# A nanobody against an MmcQ/YjbR family protein

The target was an MmcQ/YjbR family DNA-binding protein from Streptosporangium, possibly a single domain of it. The site was a largely helical surface that mixed acidic side chains with hydrophobic ones.

Target sequence: MAVVDDVRALGIELERSYHAYVRGRLKFRVGQIVYAAFSVDESVMGFAFPKEERAALVVGDPRKFQMPAASELRFNWVHADLALLEPAEAREFVVDAWRMVVPNKLSRAYDLAHPDGPG

Starting nanobody: EVQLVESGGGLVRAGGSLRLSCAASLRTSTTVIMPMGWFRQDPGKEREFVAAIKIFGSRKSYPDSVKGRFTISKDNARNAVYLQMNNLKPEDTAVYYCAVSTTLSSRRESFAYWGQGTQVTVSS

Structure prediction before any mutation:
Amino acid sequence: MAVVDDVRALGIELERSYHAYVRGRLKFRVGQIVYAAFSVDESVMGFAFPKEERAALVVGDPRKFQMPAASELRFNWVHADLALLEPAEAREFVVDAWRMVVPNKLSRAYDLAHPDGPG
Amino acid sequence: EVQLVESGGGLVRAGGSLRLSCAASLRTSTTVIMPMGWFRQDPGKEREFVAAIKIFGSRKSYPDSVKGRFTISKDNARNAVYLQMNNLKPEDTAVYYCAVSTTLSSRRESFAYWGQGTQVTVSS
């Protein structure tokens, strides 16, 4: 079962990534782009995910994944219940979200440094 | 629970090509969202990782022994994955198993559901 502490360090360790807090909610950013965000109680993770594939993910496991709010539907974004993810799943979603907001060369450099994934 | 059915194995000369197919079926008729992959096993040895693909984002992974020669791909509509094997060598001879992860992680230890396997034999 995942908690925010399973992914918190990734939000700093990934290249160009840093933590931000907005109204008590933790966010992971690259520049001005938020690629992961957490509810105030840290039970829900929103993260960058291709909007063209998002419905299939939610239909595939509607307990784990939810569509974002109507105002967010135009963005590459989806929600997950962290308690229903394994830590490895949560880490891989965070890294993949980060890949969407950095140049491909950084994504490839990450792969070379982590041949078995984010751990 | 999931059922996995491999096909496409056979006998081929060194330098040749084969394409393996794996169809996954679920108790429900939903799309498989878990990573899928291929492993192989020589008699008397442990199973060796060959390829994995995440169903979303299409990220693929391979060990160095097959990188550049083997390609994994997917067909989400059919819940199927394929392994295109080019420039086959005698050391590629093995039973090839399709596998699906029990989690959304593509870590090798997450692949707990396996097919029956299909024999690939590469002759000199």
């Amino acid at each position: 079962m995942a908690v925010v502490d399973d992914v918190r360090a990734l939000g700093i360790e990934l290249e160009r990534s840093y933590h931000a807090y907005v109204r008590g909610r933790l966010k992971f950013r690259v520049g001005q782009i938020v690629y992961a965000a957490f509810s105030v109680d840290e039970s829900v993770m929103g993260f960058a995910f291709p909007k063209e594939e998002r419905a299939a993910l939610v239909v595939g496991d509607p307990r784990k994944f939810q569509m974002p709010a109507a105002s967010e539907l135009r963005f590459n974004w989806v929600h997950a219940d962290l308690a229903l993810l394994e830590p490895a799943e949560a880490r891989e979603f965070v890294v993949d979200a980060w890949r969407m907001v950095v140049p491909n060369k950084l994504s490839r450099a990450y792969d070379l440094a982590h041949p078995d994934g984010p751990g | 629970e999931v059922q996995l059915v491999e096909s496409g194995g056979g006998l081929v000369r060194a330098g040749g090509s084969l394409r393996l197919s794996c169809a996954a079926s679920l108790r429900t008729s939903t799309t498989v969202i878990m990573p899928m992959g291929w492993f192989r096993q020589d008699p008397g040895k442990e199973r060796e990782f060959v390829a994995a693909i995440k169903i979303f984002g299409s990220r693929k992974s391979y060990p160095d022994s097959v990188k550049g020669r083997f390609t994994i791909s997917k067909d989400n509509a059919r819940n199927a994955v394929y392994l295109q094997m080019n420039n086959l060598k005698p050391e590629d001879t093995a039973v090839y198993y399709c596998a699906v992860s029990t989690t959304l992680s593509s870590r090798r230890e997450s692949f707990a559901y396996w097919g029956q396997g299909t024999q690939v034999t590469v002759s000199s």

All structures and binding effects described here came from computation, not experiment. Numbering runs sequentially along each chain rather than following an antibody scheme. Each design was made from, and compared with, the best sequence so far, called the baseline. Mutated residues always belong to the nanobody, and the partners they contact belong to the target.

## The CDR2 and CDR3 contacts

The first design changed Thr103 to Val in CDR3, where the threonine packed against target Glu89. The mutation was predicted to be deleterious, and the starting sequence remained the baseline. No reliable complex emerged. Valine has nearly the shape of threonine but lacks its hydroxyl, which may have mattered beside an acidic partner.

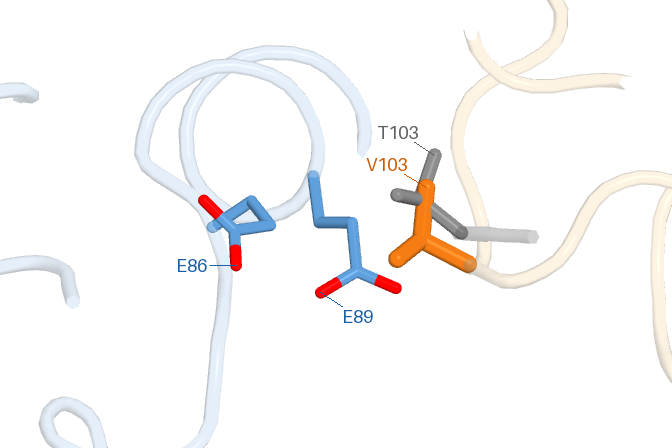
Thr103 to Val near target Glu86 and Glu89, with the old side chain in gray, the new one in orange and target residues in blue. In every panel, a dashed line is a polar contact in that particular model; the description keeps to bonds found in a majority of the models.

In CDR2, Gly57, whose backbone hydrogen bonded to target Glu53, was changed to Ile. Predicted binding was reduced, and the mutation was set aside. The nanobody's placement became uncertain, perhaps because a branched side chain was hard to accommodate with the loops as they then stood.

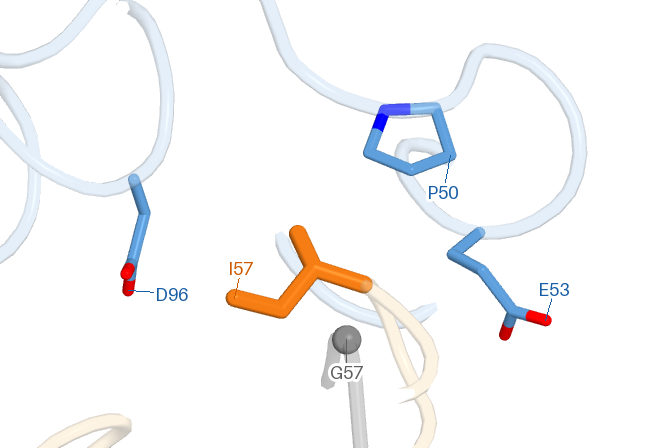
Gly57 to Ile, with target Pro50, Glu53 and Asp96.

Thr103 to Lys returned to the position resting on target Glu89. This was computed to be strongly unfavorable, and no dependable pose was found. Although lysine complements glutamate in charge, its long side chain may not have fitted where the compact threonine sat.

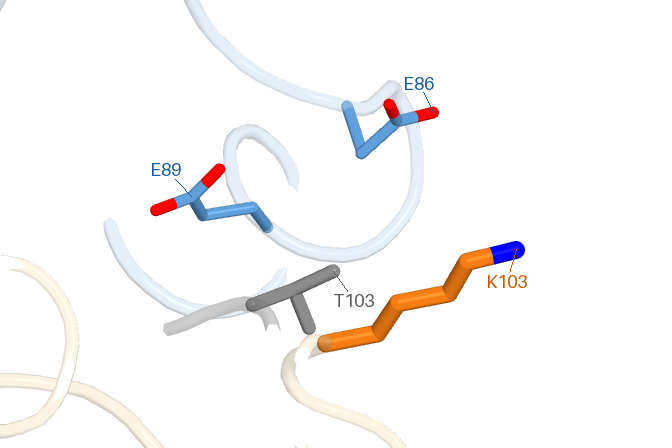
Thr103 to Lys, with target Glu86 and Glu89.

Arg108 to Glu reversed the charge of a CDR3 residue that only grazed target Asp116. It was predicted to diminish binding sharply, and the complex could not be modelled with confidence. So faint a contact hardly explained the loss, though repulsion from the acidic surface was plausible.

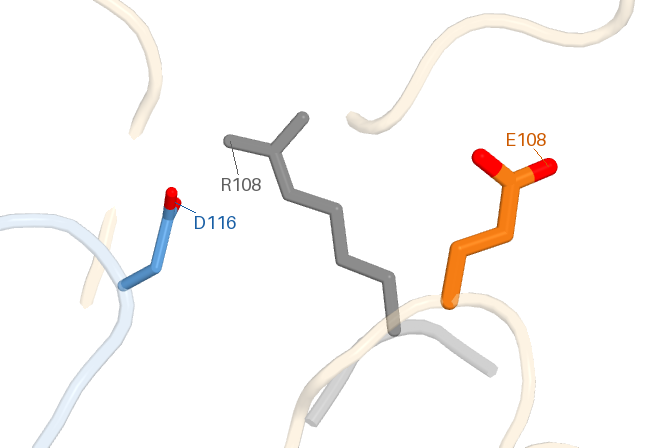
Arg108 to Glu near target Asp116, with the variant laid onto the earlier pose.

The next design combined Lys54 to Met, Leu104 to Lys and Ser105 to Lys. In CDR2, Lys54 had formed salt bridges with target Glu92 and Asp96. In CDR3, Leu104 had packed against Phe65, Glu89 and Phe93, with a backbone hydrogen bond to Glu89, while Ser105 had touched Ala88 and hydrogen bonded to Glu92.

The combination was predicted to be about neutral, so the baseline stayed. The nanobody adopted a different pose, with Met54 against target Ala56 and Leu57 and neither new lysine in stable contact. The result therefore said little about what the original pose could tolerate.

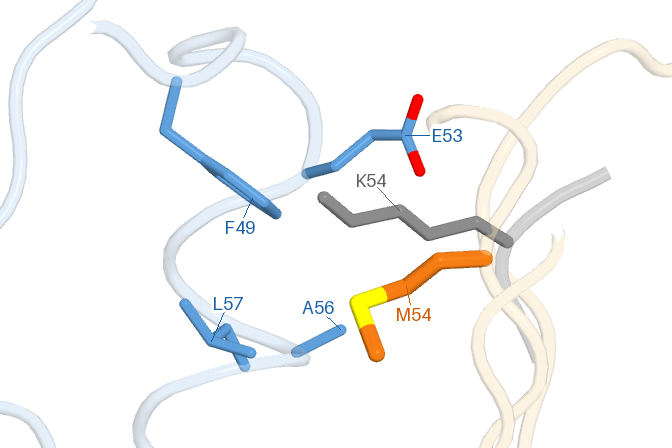
Lys54 to Met, with target Phe49, Glu53, Ala56 and Leu57 and the old binder laid onto the new pose.

Phe56 to Ile, Ser105 to Asp and Arg108 to Tyr were tried together. The CDR2 phenylalanine had lain against target Phe49, Glu53, Ala56 and Leu57, Ser105 had bonded to Glu92, and Arg108 had brushed Asp116. The set was expected to hurt binding badly and gave no credible pose. Lost aromatic packing and a new acid beside Glu92 were both possible causes.

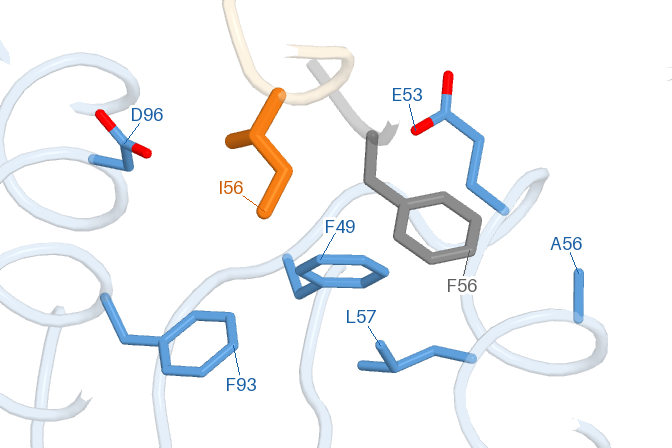
Phe56 to Ile, with target Phe49, Glu53, Ala56, Leu57, Phe93 and Asp96.

Another design joined Gly57 to Asn, Leu104 to Val and Ser105 to Asp, at positions that hydrogen bonded to target Glu53, Glu89 and Glu92, respectively. Predicted binding was greatly reduced, with no well-defined complex. Valine may have been too short to reach the target's phenylalanines, and aspartate again risked repulsion, but the effects could not be separated.

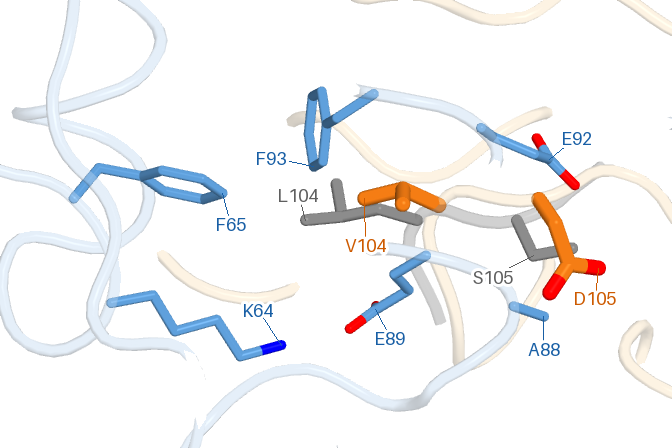
Leu104 to Val and Ser105 to Asp laid onto the earlier pose, with target Lys64, Phe65, Ala88, Glu89, Glu92 and Phe93.

Phe56 to Leu and Leu104 to Val altered the residues facing target Phe49 and Phe93, respectively. They came with Arg107 to Lys, at a CDR3 position that lightly touched Ala88 and Glu92. The result was computed to be highly unfavorable, and the baseline held. No convincing pose remained, suggesting that hydrophobic side chains also needed the right size and shape.

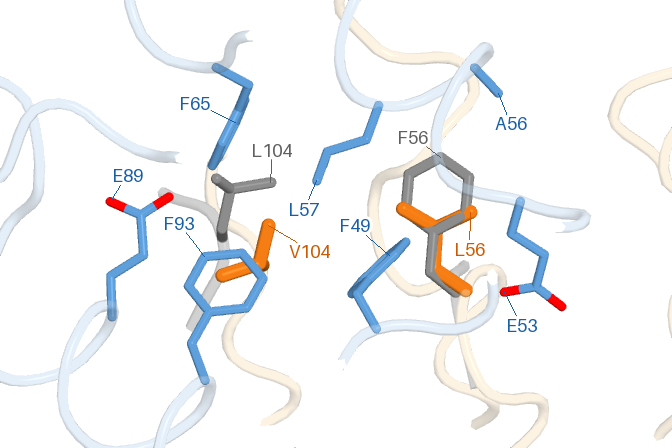
Leu104 to Val and Phe56 to Leu, with target Phe49, Glu53, Ala56, Leu57, Phe65, Glu89 and Phe93.

## The rim and center of the interface

Thr30 to Ser and Thr31 to Gln in CDR1 were combined with Lys60 to Thr in CDR2. None of the original residues made lasting contact with the target. The trio was predicted to be beneficial and became the baseline. Gln31 just reached target Ala56, while Ser30 and Thr60 remained without steady partners. The contacts did not explain the gain, which may have come from loop conformation.

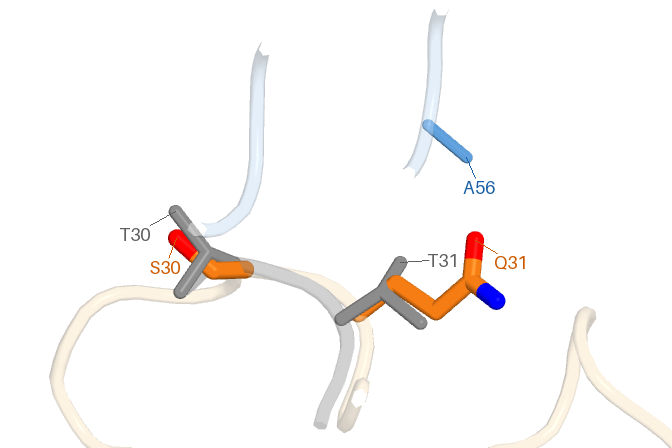
Thr30 to Ser and Thr31 to Gln, with target Ala56.

On this baseline came Phe56 to Leu, Leu104 to Gln and Ser105 to Tyr. The first two positions had packed against the target's hydrophobic patches, and the serine had hydrogen bonded to Glu92. The design was predicted to be severely deleterious and was dropped. Its pose was unresolved, possibly because packing was weakened in both loops while tyrosine crowded a small site.

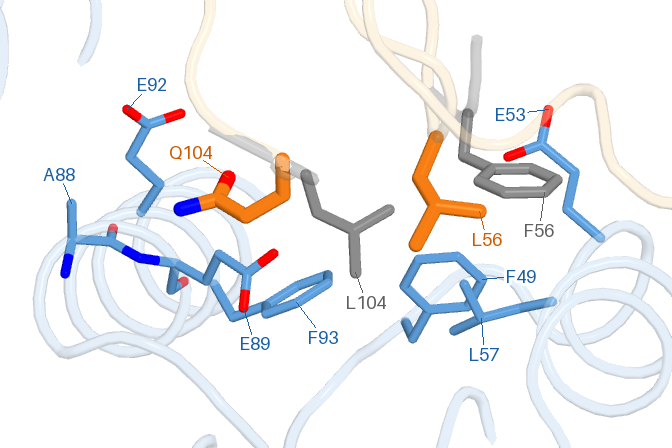
Leu104 to Gln and Phe56 to Leu laid onto the earlier pose, with target Phe49, Glu53, Leu57, Ala88, Glu89, Glu92 and Phe93.

Thr103 to Arg again replaced the residue packed on target Glu89. It was expected to hurt considerably, and no trustworthy complex was obtained. As with lysine, a favorable charge apparently could not compensate for the extra length.

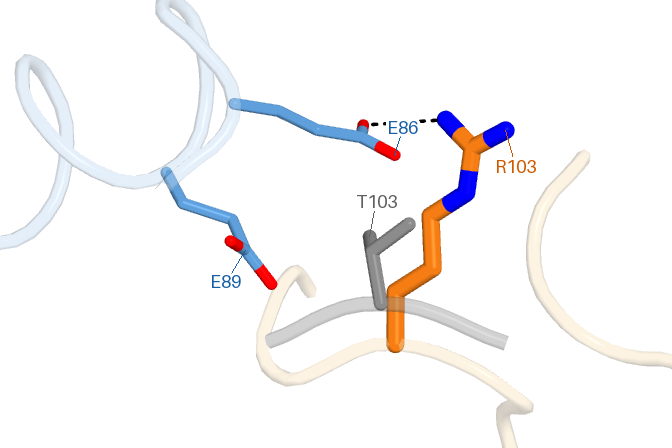
Thr103 to Arg, with target Glu86 and Glu89.

A CDR2 design changed Ile55 to Phe, Gly57 to Ser and Arg59 to Leu. Ile55 had skimmed target Glu53, to which Gly57 hydrogen bonded. Arg59 had formed a salt bridge with Asp111 while lying against the like-charged Arg99. Predicted binding was reduced, leaving the baseline in place.

Phe55 found no steady partner, Ser57 made only glancing contact with Asp96, and Leu59 still packed on Arg99. Relieving the charge repulsion probably did not repay the lost salt bridge and hydrogen bond.

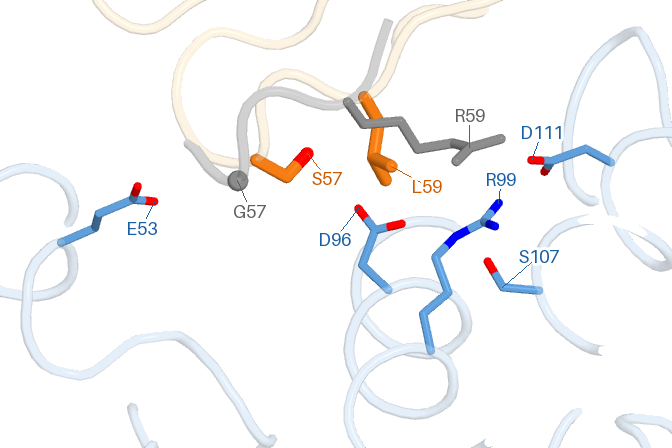
Arg59 to Leu and Gly57 to Ser, with target Glu53, Asp96, Arg99, Ser107 and Asp111.

Leu104 to Asp was tested alone, replacing the side chain that met target Phe65, Glu89 and Phe93. It was predicted to diminish binding greatly, and the nanobody had no clear placement. A short, charged group was probably a poor match for both the aromatic rings and the neighboring glutamate.

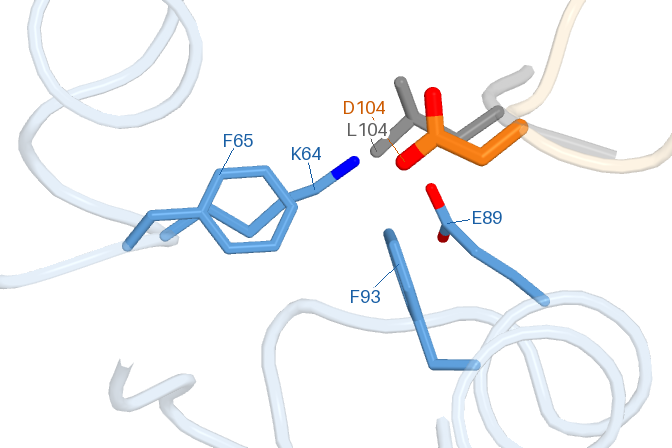
Leu104 to Asp, with target Lys64, Phe65, Glu89 and Phe93.

Arg59 to Asn, Thr103 to Gln and Ser105 to Tyr changed the partners of target Asp111, Glu89 and Glu92, respectively. Together they were computed to be very unfavorable and were not kept. No reliable pose was found. Removing a salt bridge while enlarging two compact CDR3 residues offered several possible explanations.

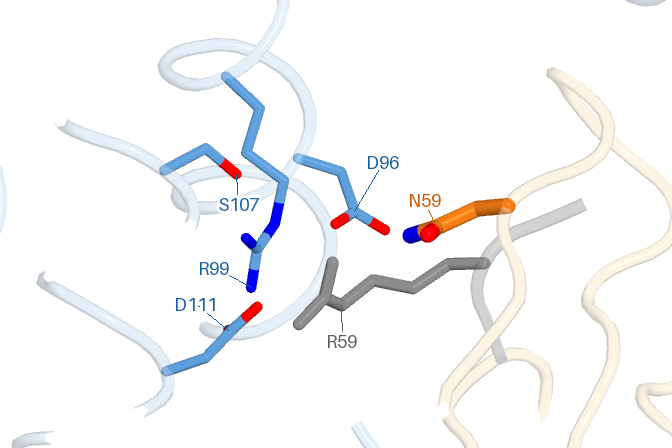
Arg59 to Asn, with target Asp96, Arg99, Ser107 and Asp111.

## Contacts across the CDR loops

Val32 to Ile and Met34 to Phe, at CDR1 positions without stable target contacts, accompanied Leu104 to Tyr. The leucine had packed against target Phe65, Glu89 and Phe93. This design was predicted to boost binding, and all three mutations entered the baseline.

Tyr104 retained that packing and the backbone bond to Glu89, extended to target Leu57 and Asp61, and hydrogen bonded to Asp61. Ile32 and Phe34 had no steady partners. A ring with a polar tip seemed well suited to this mixed surface, although the tyrosine's contribution was not isolated.

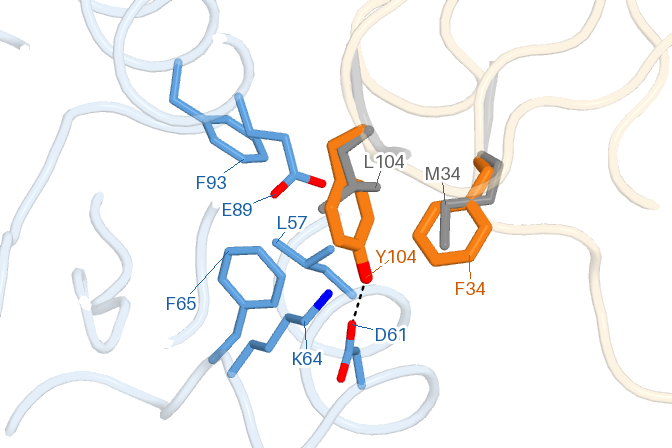
Leu104 to Tyr and Met34 to Phe, with target Leu57, Asp61, Lys64, Phe65, Glu89 and Phe93.

Gly57 to Ile was then tried on the updated baseline, where the glycine backbone still bonded to target Glu53. Predicted binding was improved, and the mutation was carried forward.

Ile57 gave up that bond and packed against target Pro50 and Asp96. In CDR3, Thr103 gained contact with Glu86, while Tyr104 left Leu57 and Asp61 to pack on Glu92 and hydrogen bond to Asp96. The same mutation had been unfavorable in the starting sequence, so the intervening changes presumably allowed the loops to settle around it.

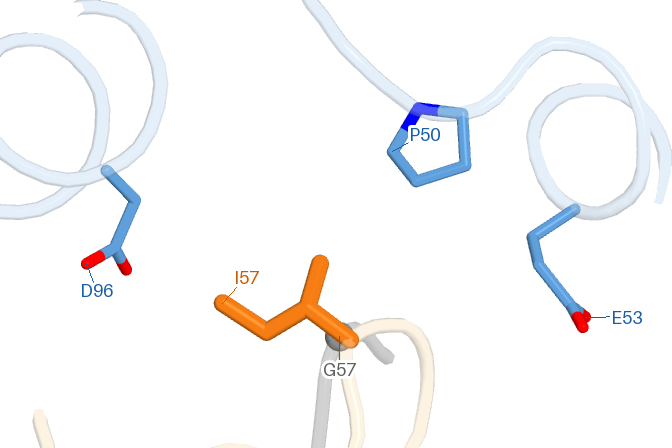
Gly57 to Ile, with target Pro50, Glu53 and Asp96.

Ile33 to Asn, Phe56 to Glu and Tyr104 to Leu altered a contact in each CDR. Ile33 had rested on target Gly60, Phe56 on the patch around Phe49 and Leu57, and Tyr104 on Glu89, Glu92, Phe93 and Asp96. The combination was predicted to be strongly deleterious and was discarded. No secure pose survived, plausibly because hydrophobic packing was lost and a negative charge was placed near Glu53.

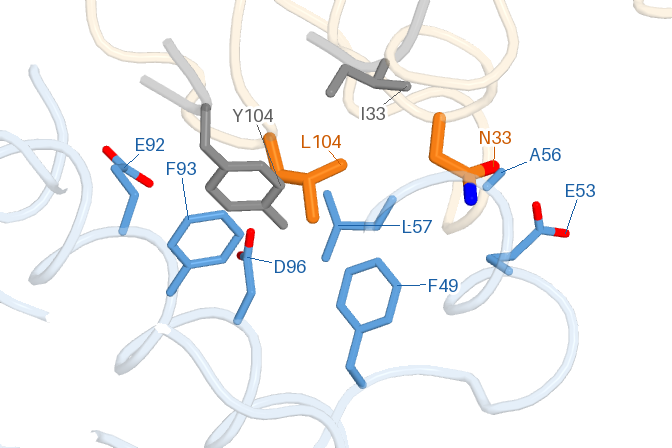
Tyr104 to Leu and Ile33 to Asn, with target Phe49, Glu53, Ala56, Leu57, Glu92, Phe93 and Asp96.

## The whole interface

The best design overall carried Thr30 to Ser, Thr31 to Gln, Val32 to Ile, Met34 to Phe, Gly57 to Ile, Lys60 to Thr and Leu104 to Tyr. Its predicted binding was greatly improved over the start. Its interface was modelled with confidence and included packing of nanobody Phe34 against target Phe65.

Final nanobody: EVQLVESGGGLVRAGGSLRLSCAASLRTSSQIIFPMGWFRQDPGKEREFVAAIKIFISRTSYPDSVKGRFTISKDNARNAVYLQMNNLKPEDTAVYYCAVSTTYSSRRESFAYWGQGTQVTVSS

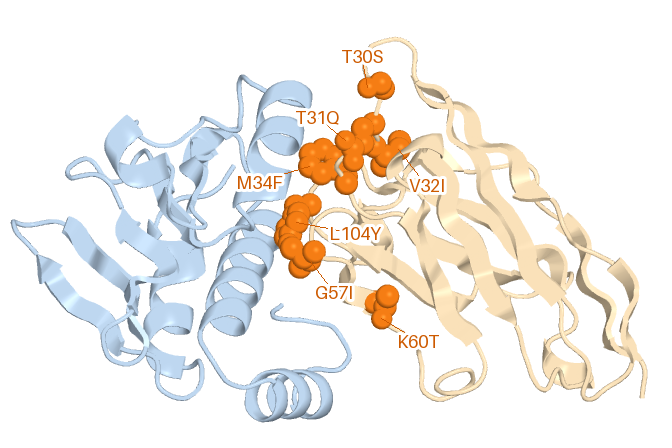
The final complex, with the target in pale blue, the nanobody in pale orange and the side chains that differ from the start as orange spheres.

The predictions favored large hydrophobic side chains supported by polar contacts to the target's acids. Nanobody Phe56 covered the patch around target Phe49 and Leu57, Tyr104 combined packing on Phe93 with a hydrogen bond to Asp96, and Ile33 rested on Gly60. Ile57 suited the surface at Pro50, but was favored only after other loop changes.

Among the nanobody's polar residues, the favored pattern kept Lys54 paired with target Glu92 and Asp96, Arg59 paired with Asp111, a compact Thr103 against Glu89, and Ser105 and Ser106 hydrogen bonded to Glu92. The predictions argued against acids at nanobody positions 104 and 108, and against long basic side chains or valine at 103. Designs that replaced Phe56, shortened residue 104 or put Asp or Tyr at 105 also fared poorly, although that evidence came mostly from combined mutations.